Design review: an antibody Fv against a putative RNA-binding protein

The target is a putative RNA-binding protein from Enterobacterales.

Target sequence: MCQLKVRLILADNREERVDDVAHIEVSPDRITLSSLFEPPRELYGFQIKEIDCLRNSVLLEWRAA

Starting Fv, numbered sequentially along each chain: VH: QVQLVQSGAEVKKPGSSVKVSCKASGGNFRAYILSWVRQAPGQGLEWMGWILPALGTTNYAQKFQGRVIITADESSNTAYMELNSLKSEDTAVYYCAKVKTENENQPGVVYFYGFDIWGQGTMVTVSS VL: DIVLTQTPLSLPVSLGDQASISCRSSQSHLDKYWSSYLHWYLQKPGQSPKLLIYKVSDRFSGVPDRFSGSGSGTDFTLKISRVEAEDLGVYFCSQPSPGPRTTFGAGTKLELK

Predicted complex (target, then binder):
Amino acid sequence: MCQLKVRLILADNREERVDDVAHIEVSPDRITLSSLFEPPRELYGFQIKEIDCLRNSVLLEWRAA
Amino acid sequence: QVQLVQSGAEVKKPGSSVKVSCKASGGNFRAYILSWVRQAPGQGLEWMGWILPALGTTNYAQKFQGRVIITADESSNTAYMELNSLKSEDTAVYYCAKVKTENENQPGVVYFYGFDIWGQGTMVTVSS
Amino acid sequence: DIVLTQTPLSLPVSLGDQASISCRSSQSHLDKYWSSYLHWYLQKPGQSPKLLIYKVSDRFSGVPDRFSGSGSGTDFTLKISRVEAEDLGVYFCSQPSPGPRTTFGAGTKLELK
């Protein structure tokens, strides 16, 4: 079972961690995270900055001005 | 607390346009998701679309695609809904409503927990 | 597109009765991640709708514990254990689909016999 650690760099440059992410879907206008313990959340204005397969982590960063 | 205050009632002729305003008092307007929902007399609720002010991103119900324009002005904490080519079937109360989410201080991170704050509604009457 | 079917459309009650309102989603195959975004509203006469229950069963702030929500998949229920006069009005369920695009049920009018 793949369980990703997602790090979000928010608009105010704070980092938020989302554990146990099982699915990441990328669409033209959003990124959708599906975790084991929460309803899906949609991320608008974010981009994938880094995928680290050794740490099972994904870094997402707010890009909108 | 946060309130949404809408513009006053309007009477319009068929074929014209209406623009309804929705001003947020407090909170972090740029991080909100603001929806527009209408209700014809004696009828149910009908979602029209939403805007995320920080990005200007909109999504419209298919029924209104091409007739509705939703905008936001961050400097005045105000969202607008414009409906064009009005018909008598567009007679309704128009509500703005804020999406409830987990962290309303950060734009772009969205949960869809329903609409927790509603404006008072704006009656738009379309008659000849 | 999601269609939400509410039953009954009208529910006459006496004060103190239990009440049960059903909302069925038209999804032929469950989007299990999104189906948990099922919400309930009460609209009293002359007022804006008010959020009662979100995420199937979570009561919104200030909502009395006589209101409860349940369900999964395509079938959802709002129950009122003992109807009070302030509970009269029209109840709507709603559910988003991805993007998100919101659908409302047609409403259930809770009214006195």

Nothing here is measured in a lab: every structure and every effect is a computed prediction.

1. Once VL Pro100Leu is introduced, the predicted interaction with the target strengthens. The proline, in CDR-L3, only grazes target Glu42 and Tyr44, whereas leucine rests against both and hydrogen-bonds to Glu42 through its backbone. Replacing proline frees a backbone NH, which may matter as much as the new side chain. This candidate becomes the running best.

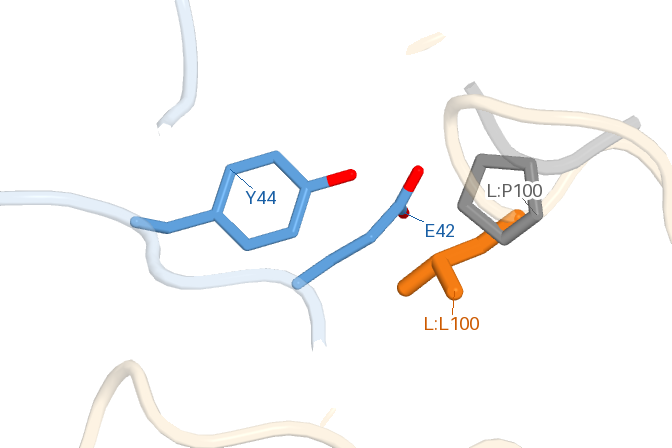
VL Pro100Leu beside target Glu42 and Tyr44, with the old side chain in gray, the new one in orange and target residues in blue. Dashes in these pictures mark polar contacts in a single prediction; some don't hold up in repeat predictions, and the text doesn't count them.

2. Checked in silico, VL Tyr33Trp with VL Ser36Asn looks like a wash. In CDR-L1, tryptophan keeps the tyrosine's contacts with target Ser34, Ser35 and Pro40 and also reaches His23, while asparagine gives up the serine's faint contact with target Pro39. The two may be individually neutral or may cancel out. Neither is kept.

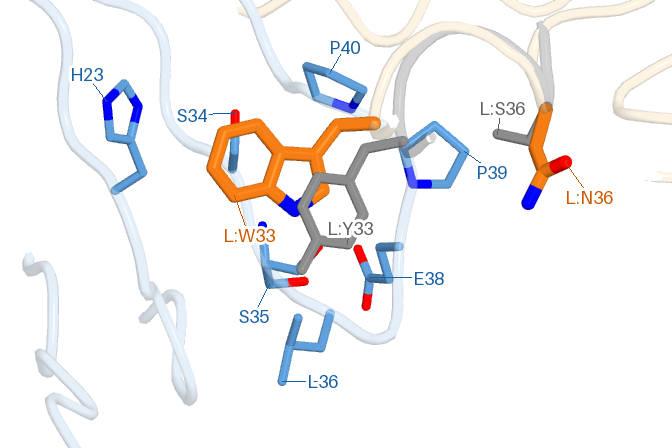
VL Tyr33Trp and VL Ser36Asn, with target residues including His23, Ser34, Pro39 and Pro40.

3. For the VL Gly99Tyr variant, predicted binding is far worse. This CDR-L3 glycine makes a backbone hydrogen bond to target Glu42. Tyrosine preserves it, lies against target Asp29 and Arg30, and hydrogen-bonds to Asp29. Added contacts do not explain a loss, so the loop may depend on glycine's small size or backbone freedom. Glycine stays.

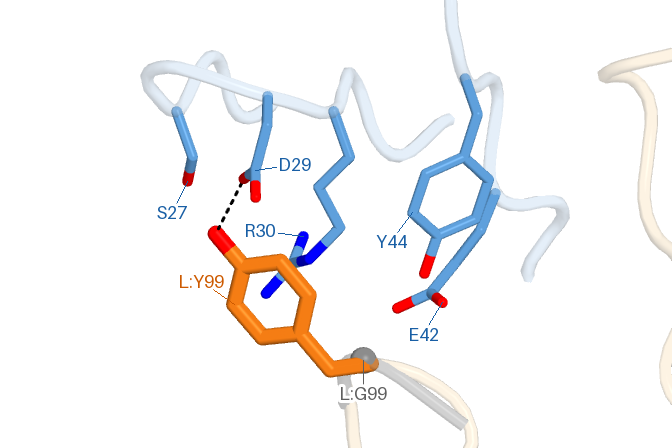
VL Gly99Tyr, with target residues including Asp29, Arg30 and Glu42.

4. The predicted effect of VH Ala54Asp on binding, judged against the running best, is a reduction. Alanine in CDR-H2 just brushes target Trp62, and aspartate sits more fully against it. Holding a carboxylate against an aromatic ring plausibly costs more in lost hydration than the contact repays. The mutation is dropped.

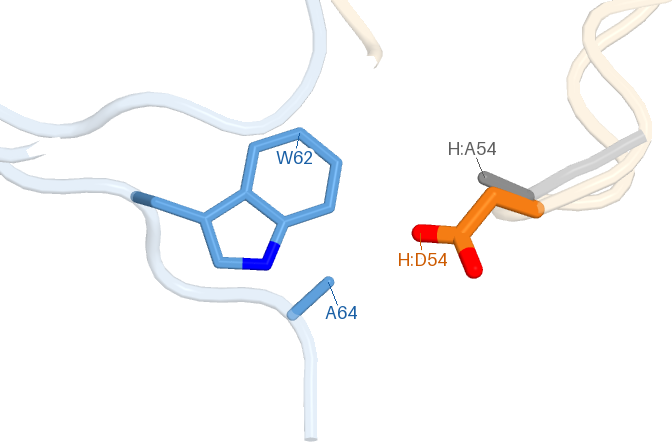
VH Ala54Asp, with target Trp62 and Ala64.

5. Following VH Gly108Arg, the modelled complex shows severely impaired binding. The CDR-H3 glycine pairs its backbone with that of target Tyr44. Arginine loses this hydrogen bond while gaining a salt bridge to target Glu16 and contact with Phe46. Nearby packing also rearranges, with VH Val109 leaving target Phe46 and VH Gln106 leaving target Leu10. The salt bridge appears a poor trade for a close backbone fit, and the candidate is set aside.

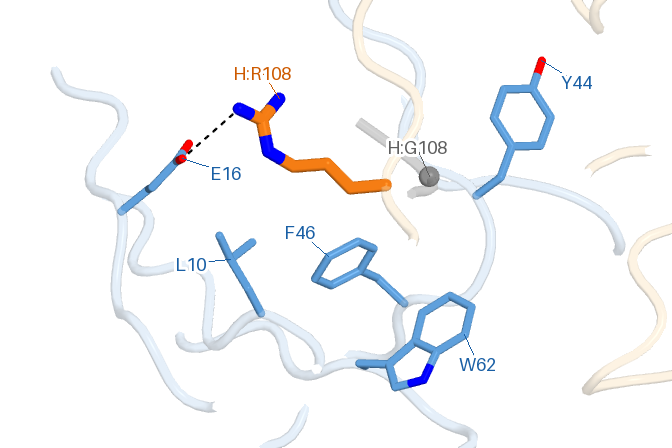
VH Gly108Arg, with target residues including Glu16, Tyr44 and Phe46.

6. Once VH Val110Tyr and VL Pro98Ile are introduced, the predicted interaction persists essentially unaltered. Like valine, tyrosine in CDR-H3 pairs with the backbone of target Glu42 and leans on Tyr44. Isoleucine in CDR-L3 stays as peripheral as proline, skimming target Arg30, Glu42 and now Glu25. The preserved backbone bond may be why the larger VH side chain is tolerated. Neither mutation is carried forward.

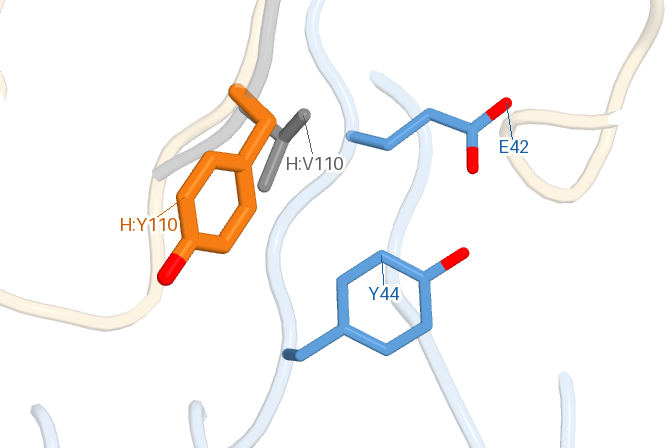
VH Val110Tyr, with target Glu42 and Tyr44.

7. Checked in silico, VL Gly99Met looks like a major downgrade. Methionine retains the backbone bond to target Glu42 and adds contact with Arg30, but VL Leu100 comes off target Tyr44, and VL Tyr33 trades target Pro40 for His23. Even a flexible side chain here seems to unsettle the neighboring loops. The running best stands.

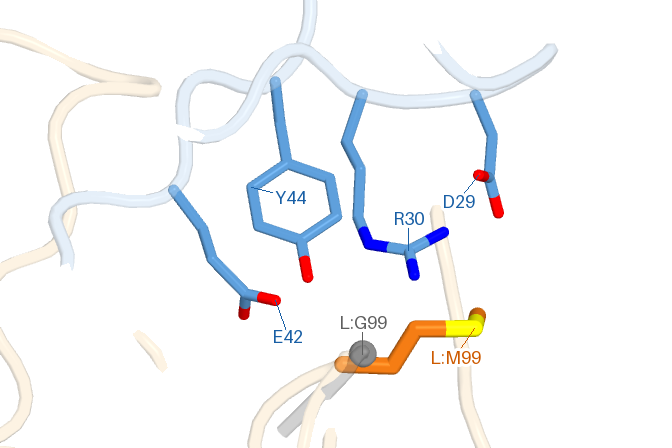
VL Gly99Met, with target Asp29, Arg30, Glu42 and Tyr44.

8. The computed effect of VL Gly99Lys, judged against the running best, is a reduction in binding. Lysine keeps the backbone bond to target Glu42, forms a salt bridge with Asp29 and lies along Arg30, while VL Leu100 loses its packing against target Glu42. The charge pair may soften the penalty relative to tyrosine or methionine, but glycine is still preferred and remains.

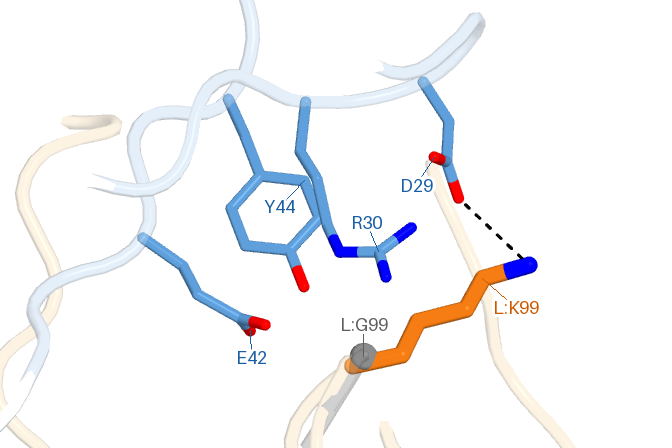
VL Gly99Lys, with target Asp29, Arg30, Glu42 and Tyr44.

9. Following VH Gln106Ile and VL Pro98Trp, the modelled complex shows about the same binding. The CDR-H3 glutamine touches target Leu10 and hydrogen-bonds to Asp12 and the backbone of Ala11. Isoleucine offers only packing, against Leu10 and Asp12. In VL, tryptophan exchanges proline's marginal contacts for one with target Thr32. Either the glutamine's bonds are dispensable or the new packing offsets their loss. Neither mutation is kept.

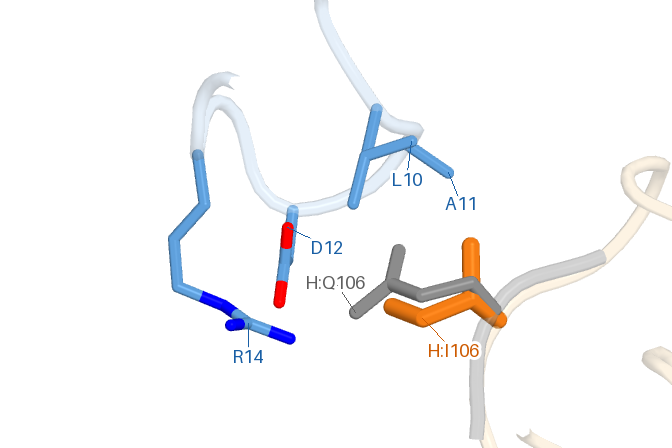
VH Gln106Ile, with target Leu10, Ala11, Asp12 and Arg14.

10. Once VL Gly99Glu is introduced, the predicted interaction weakens sharply. Glutamate keeps the backbone bond to target Glu42 and forms a salt bridge with Arg30, but sits near the like charge of Asp29. CDR-L1 also loosens: VL Tyr33 and Trp34 lose their packing against target Pro40 and Glu42, respectively, and VL Tyr37 loses its hydrogen bond to target Pro40. Repulsion may add to a general cost of replacing this glycine. The candidate is dropped.

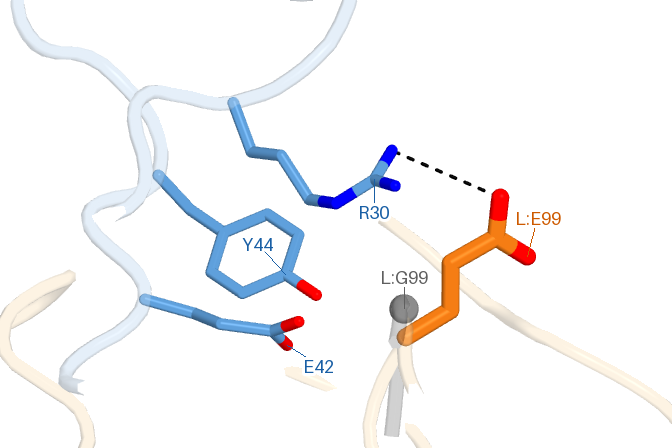
VL Gly99Glu, with target Arg30, Glu42 and Tyr44.

11. Checked in silico, VL Gly99Tyr with VL Leu100His looks like a steep downgrade. Histidine covers target Glu42 and Tyr44 as leucine does and hydrogen-bonds to Glu42, but both positions lose their backbone bonds to that glutamate, and tyrosine scarcely reaches target Arg30. VL Gly99Tyr alone is already very damaging, so histidine offers no evident rescue and its own effect is unclear. Both are discarded.

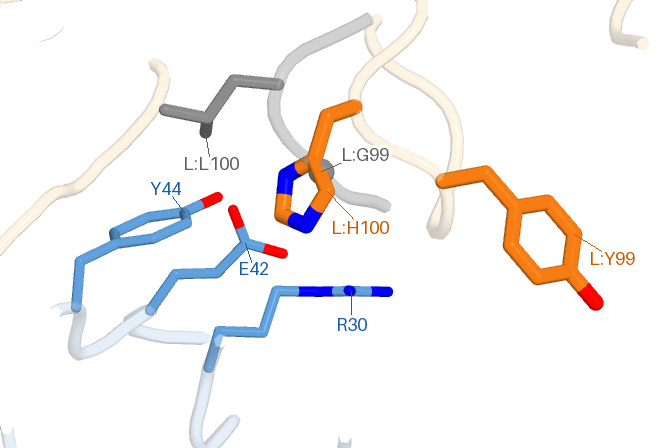
VL Gly99Tyr and VL Leu100His, with target Arg30, Glu42 and Tyr44.

12. For the VH Phe112Pro variant, predicted binding is better. In the running best this CDR-H3 phenylalanine has no consistent contact with the target. Proline only brushes target Pro40, and VL Leu100 loses its packing against target Glu42, so the contacts do not explain the gain. Proline may help hold the loop in its bound shape. This candidate becomes the running best.

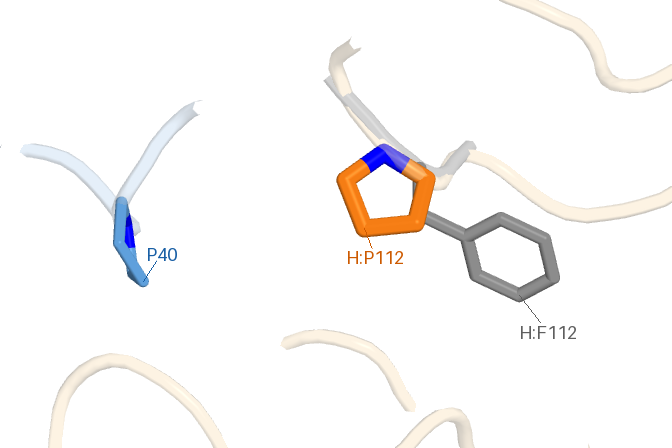
VH Phe112Pro, with target Pro40.

13. The predicted effect of VL Tyr37Phe on binding, judged against the running best, is a large reduction. The CDR-L1 tyrosine sits against target Pro39 and Pro40 and hydrogen-bonds to the Pro40 backbone. Phenylalanine lacks only the hydroxyl, yet holds no lasting contact. The whole Fv shifts, taking VH Leu55 off target Tyr44, Gly45 and Trp62. The hydroxyl probably helps set the binding orientation, and tyrosine stays.

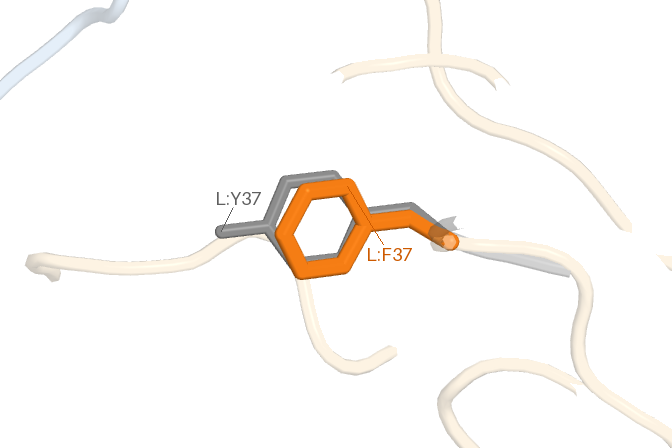
VL Tyr37Phe, with the old binder laid onto the new pose and no target residue close enough to draw.

14. Following VH Tyr111Trp and VL Leu100Asn, the modelled complex shows improved binding. Tryptophan in CDR-H3 stays against target Arg41 but gives up the tyrosine's hydrogen bond to it. Asparagine exchanges leucine's contact with target Tyr44 for a backbone bond to Glu42, and VL Tyr33 gains contact with target His23. A broader ring may suit the arginine, and the backbone bond may steady CDR-L3, but neither mutation is tested alone. Both enter the running best.

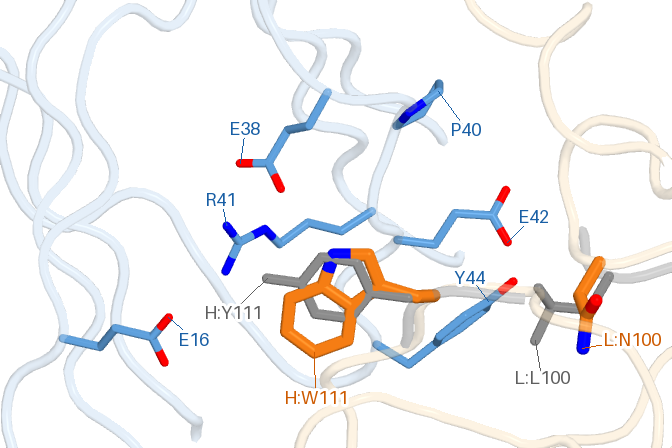
VH Tyr111Trp and VL Leu100Asn, with target residues including Arg41, Glu42 and Tyr44.

15. Once VH Leu52Tyr is introduced, the predicted interaction weakens. Either side chain at this CDR-H2 position meets target Tyr44. Elsewhere, VH Leu55 loses target Gly45, VL Tyr33 leaves target Pro40 and VL Tyr37 loses its bond to it, while VH Pro112 and Tyr113 pick up target Pro40 and Pro39. The bulkier ring may nudge the Fv into a poorer fit. Leucine is retained.

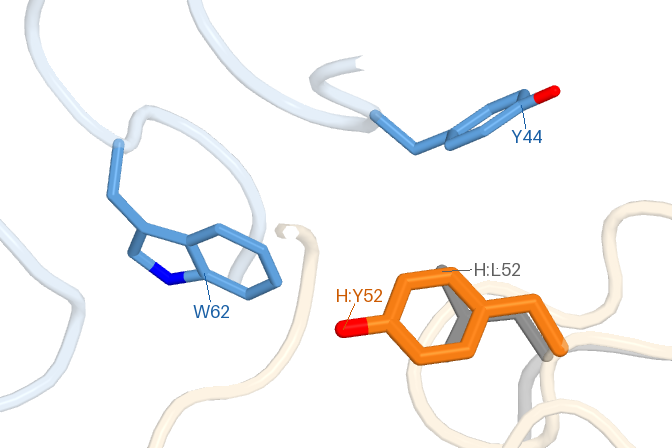
VH Leu52Tyr, with target Tyr44 and Trp62.

16. Checked in silico, VH Leu55Phe looks like a severe downgrade. Leucine in CDR-H2 nestles against target Tyr44, Gly45 and Trp62, and phenylalanine touches all three plus Ala64. The contacts leave the loss unexplained, though a flat, rigid ring may fit this patch less well than a branched side chain. The mutation is dropped.

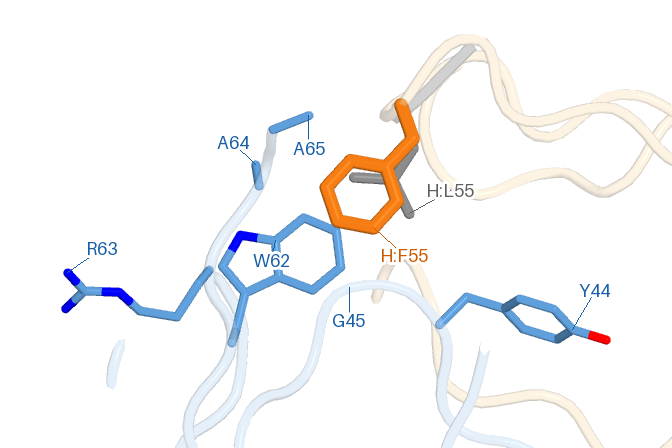
VH Leu55Phe, with target residues including Tyr44, Gly45, Trp62 and Ala64.

17. For the VH Trp50Phe variant, predicted binding is about the same. The smaller CDR-H2 ring still meets target Tyr44, which seems to suffice. VH Val109 gains contact with target Arg41, and VH Pro112 with target Pro39 and Pro40, while VL Tyr33 and Tyr37 lose their packing and hydrogen bond, respectively, to target Pro40. Those losses are apparently not always costly. The running best is unchanged.

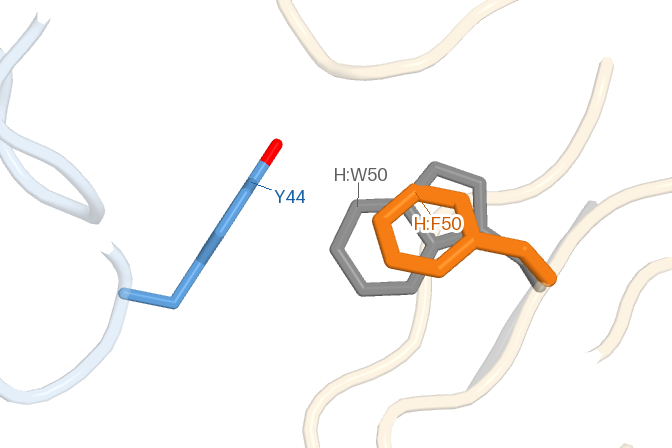
VH Trp50Phe, with target Tyr44.

The best design overall is candidate 14, which differs from the start by VH Tyr111Trp, VH Phe112Pro and VL Pro100Asn, the last reached by way of leucine. It is predicted to bind far better than the starting Fv, and its interface is modelled with confidence.

Final Fv: VH: QVQLVQSGAEVKKPGSSVKVSCKASGGNFRAYILSWVRQAPGQGLEWMGWILPALGTTNYAQKFQGRVIITADESSNTAYMELNSLKSEDTAVYYCAKVKTENENQPGVVWPYGFDIWGQGTMVTVSS VL: DIVLTQTPLSLPVSLGDQASISCRSSQSHLDKYWSSYLHWYLQKPGQSPKLLIYKVSDRFSGVPDRFSGSGSGTDFTLKISRVEAEDLGVYFCSQPSPGNRTTFGAGTKLELK

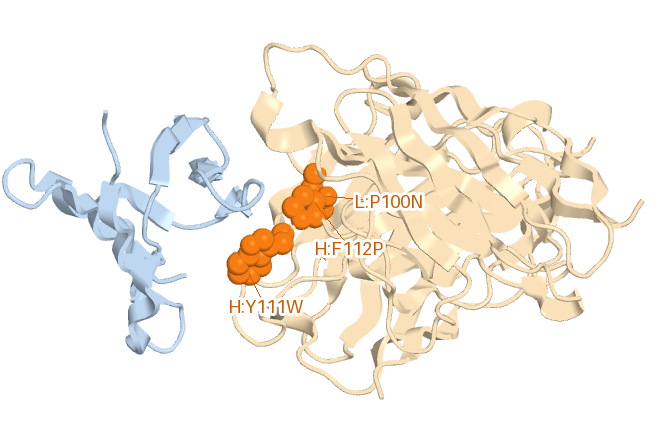
The whole final complex, with the target in pale blue, the binder in pale orange and the side chains that differ from the start as orange spheres.

The predictions favor a binder built around the target's stretch from Pro39 to Phe46, held in large part through backbone hydrogen bonds. VH Gly108 and Val110 pair with the backbones of target Tyr44 and Glu42, while VL Gly99 and Asn100 bond to target Glu42 through their own backbones. Alongside them, the favored combination has hydrophobic VH Val109 against target Leu43 and Phe46, aromatic VH Trp111 against target Arg41, and proline at VH 112 but not at VL 100.

On one flank, the predictions favor leucines at VH 52 and 55 and accept tryptophan or phenylalanine at VH 50, together covering the patch around target Tyr44 and Trp62. On the other, aromatic VL residues 33, 34 and 37 surround target Pro40, with tyrosine strongly preferred to phenylalanine at VL 37. VH 106, VH 110, VL 33, VL 36 and VL 98 appear more tolerant, though only in paired mutations. The predictions argue against replacing VL Gly99, and against arginine at VH 108, aspartate at VH 54 and the aromatic rings tried at VH 52 and 55, even where these add contacts or a salt bridge.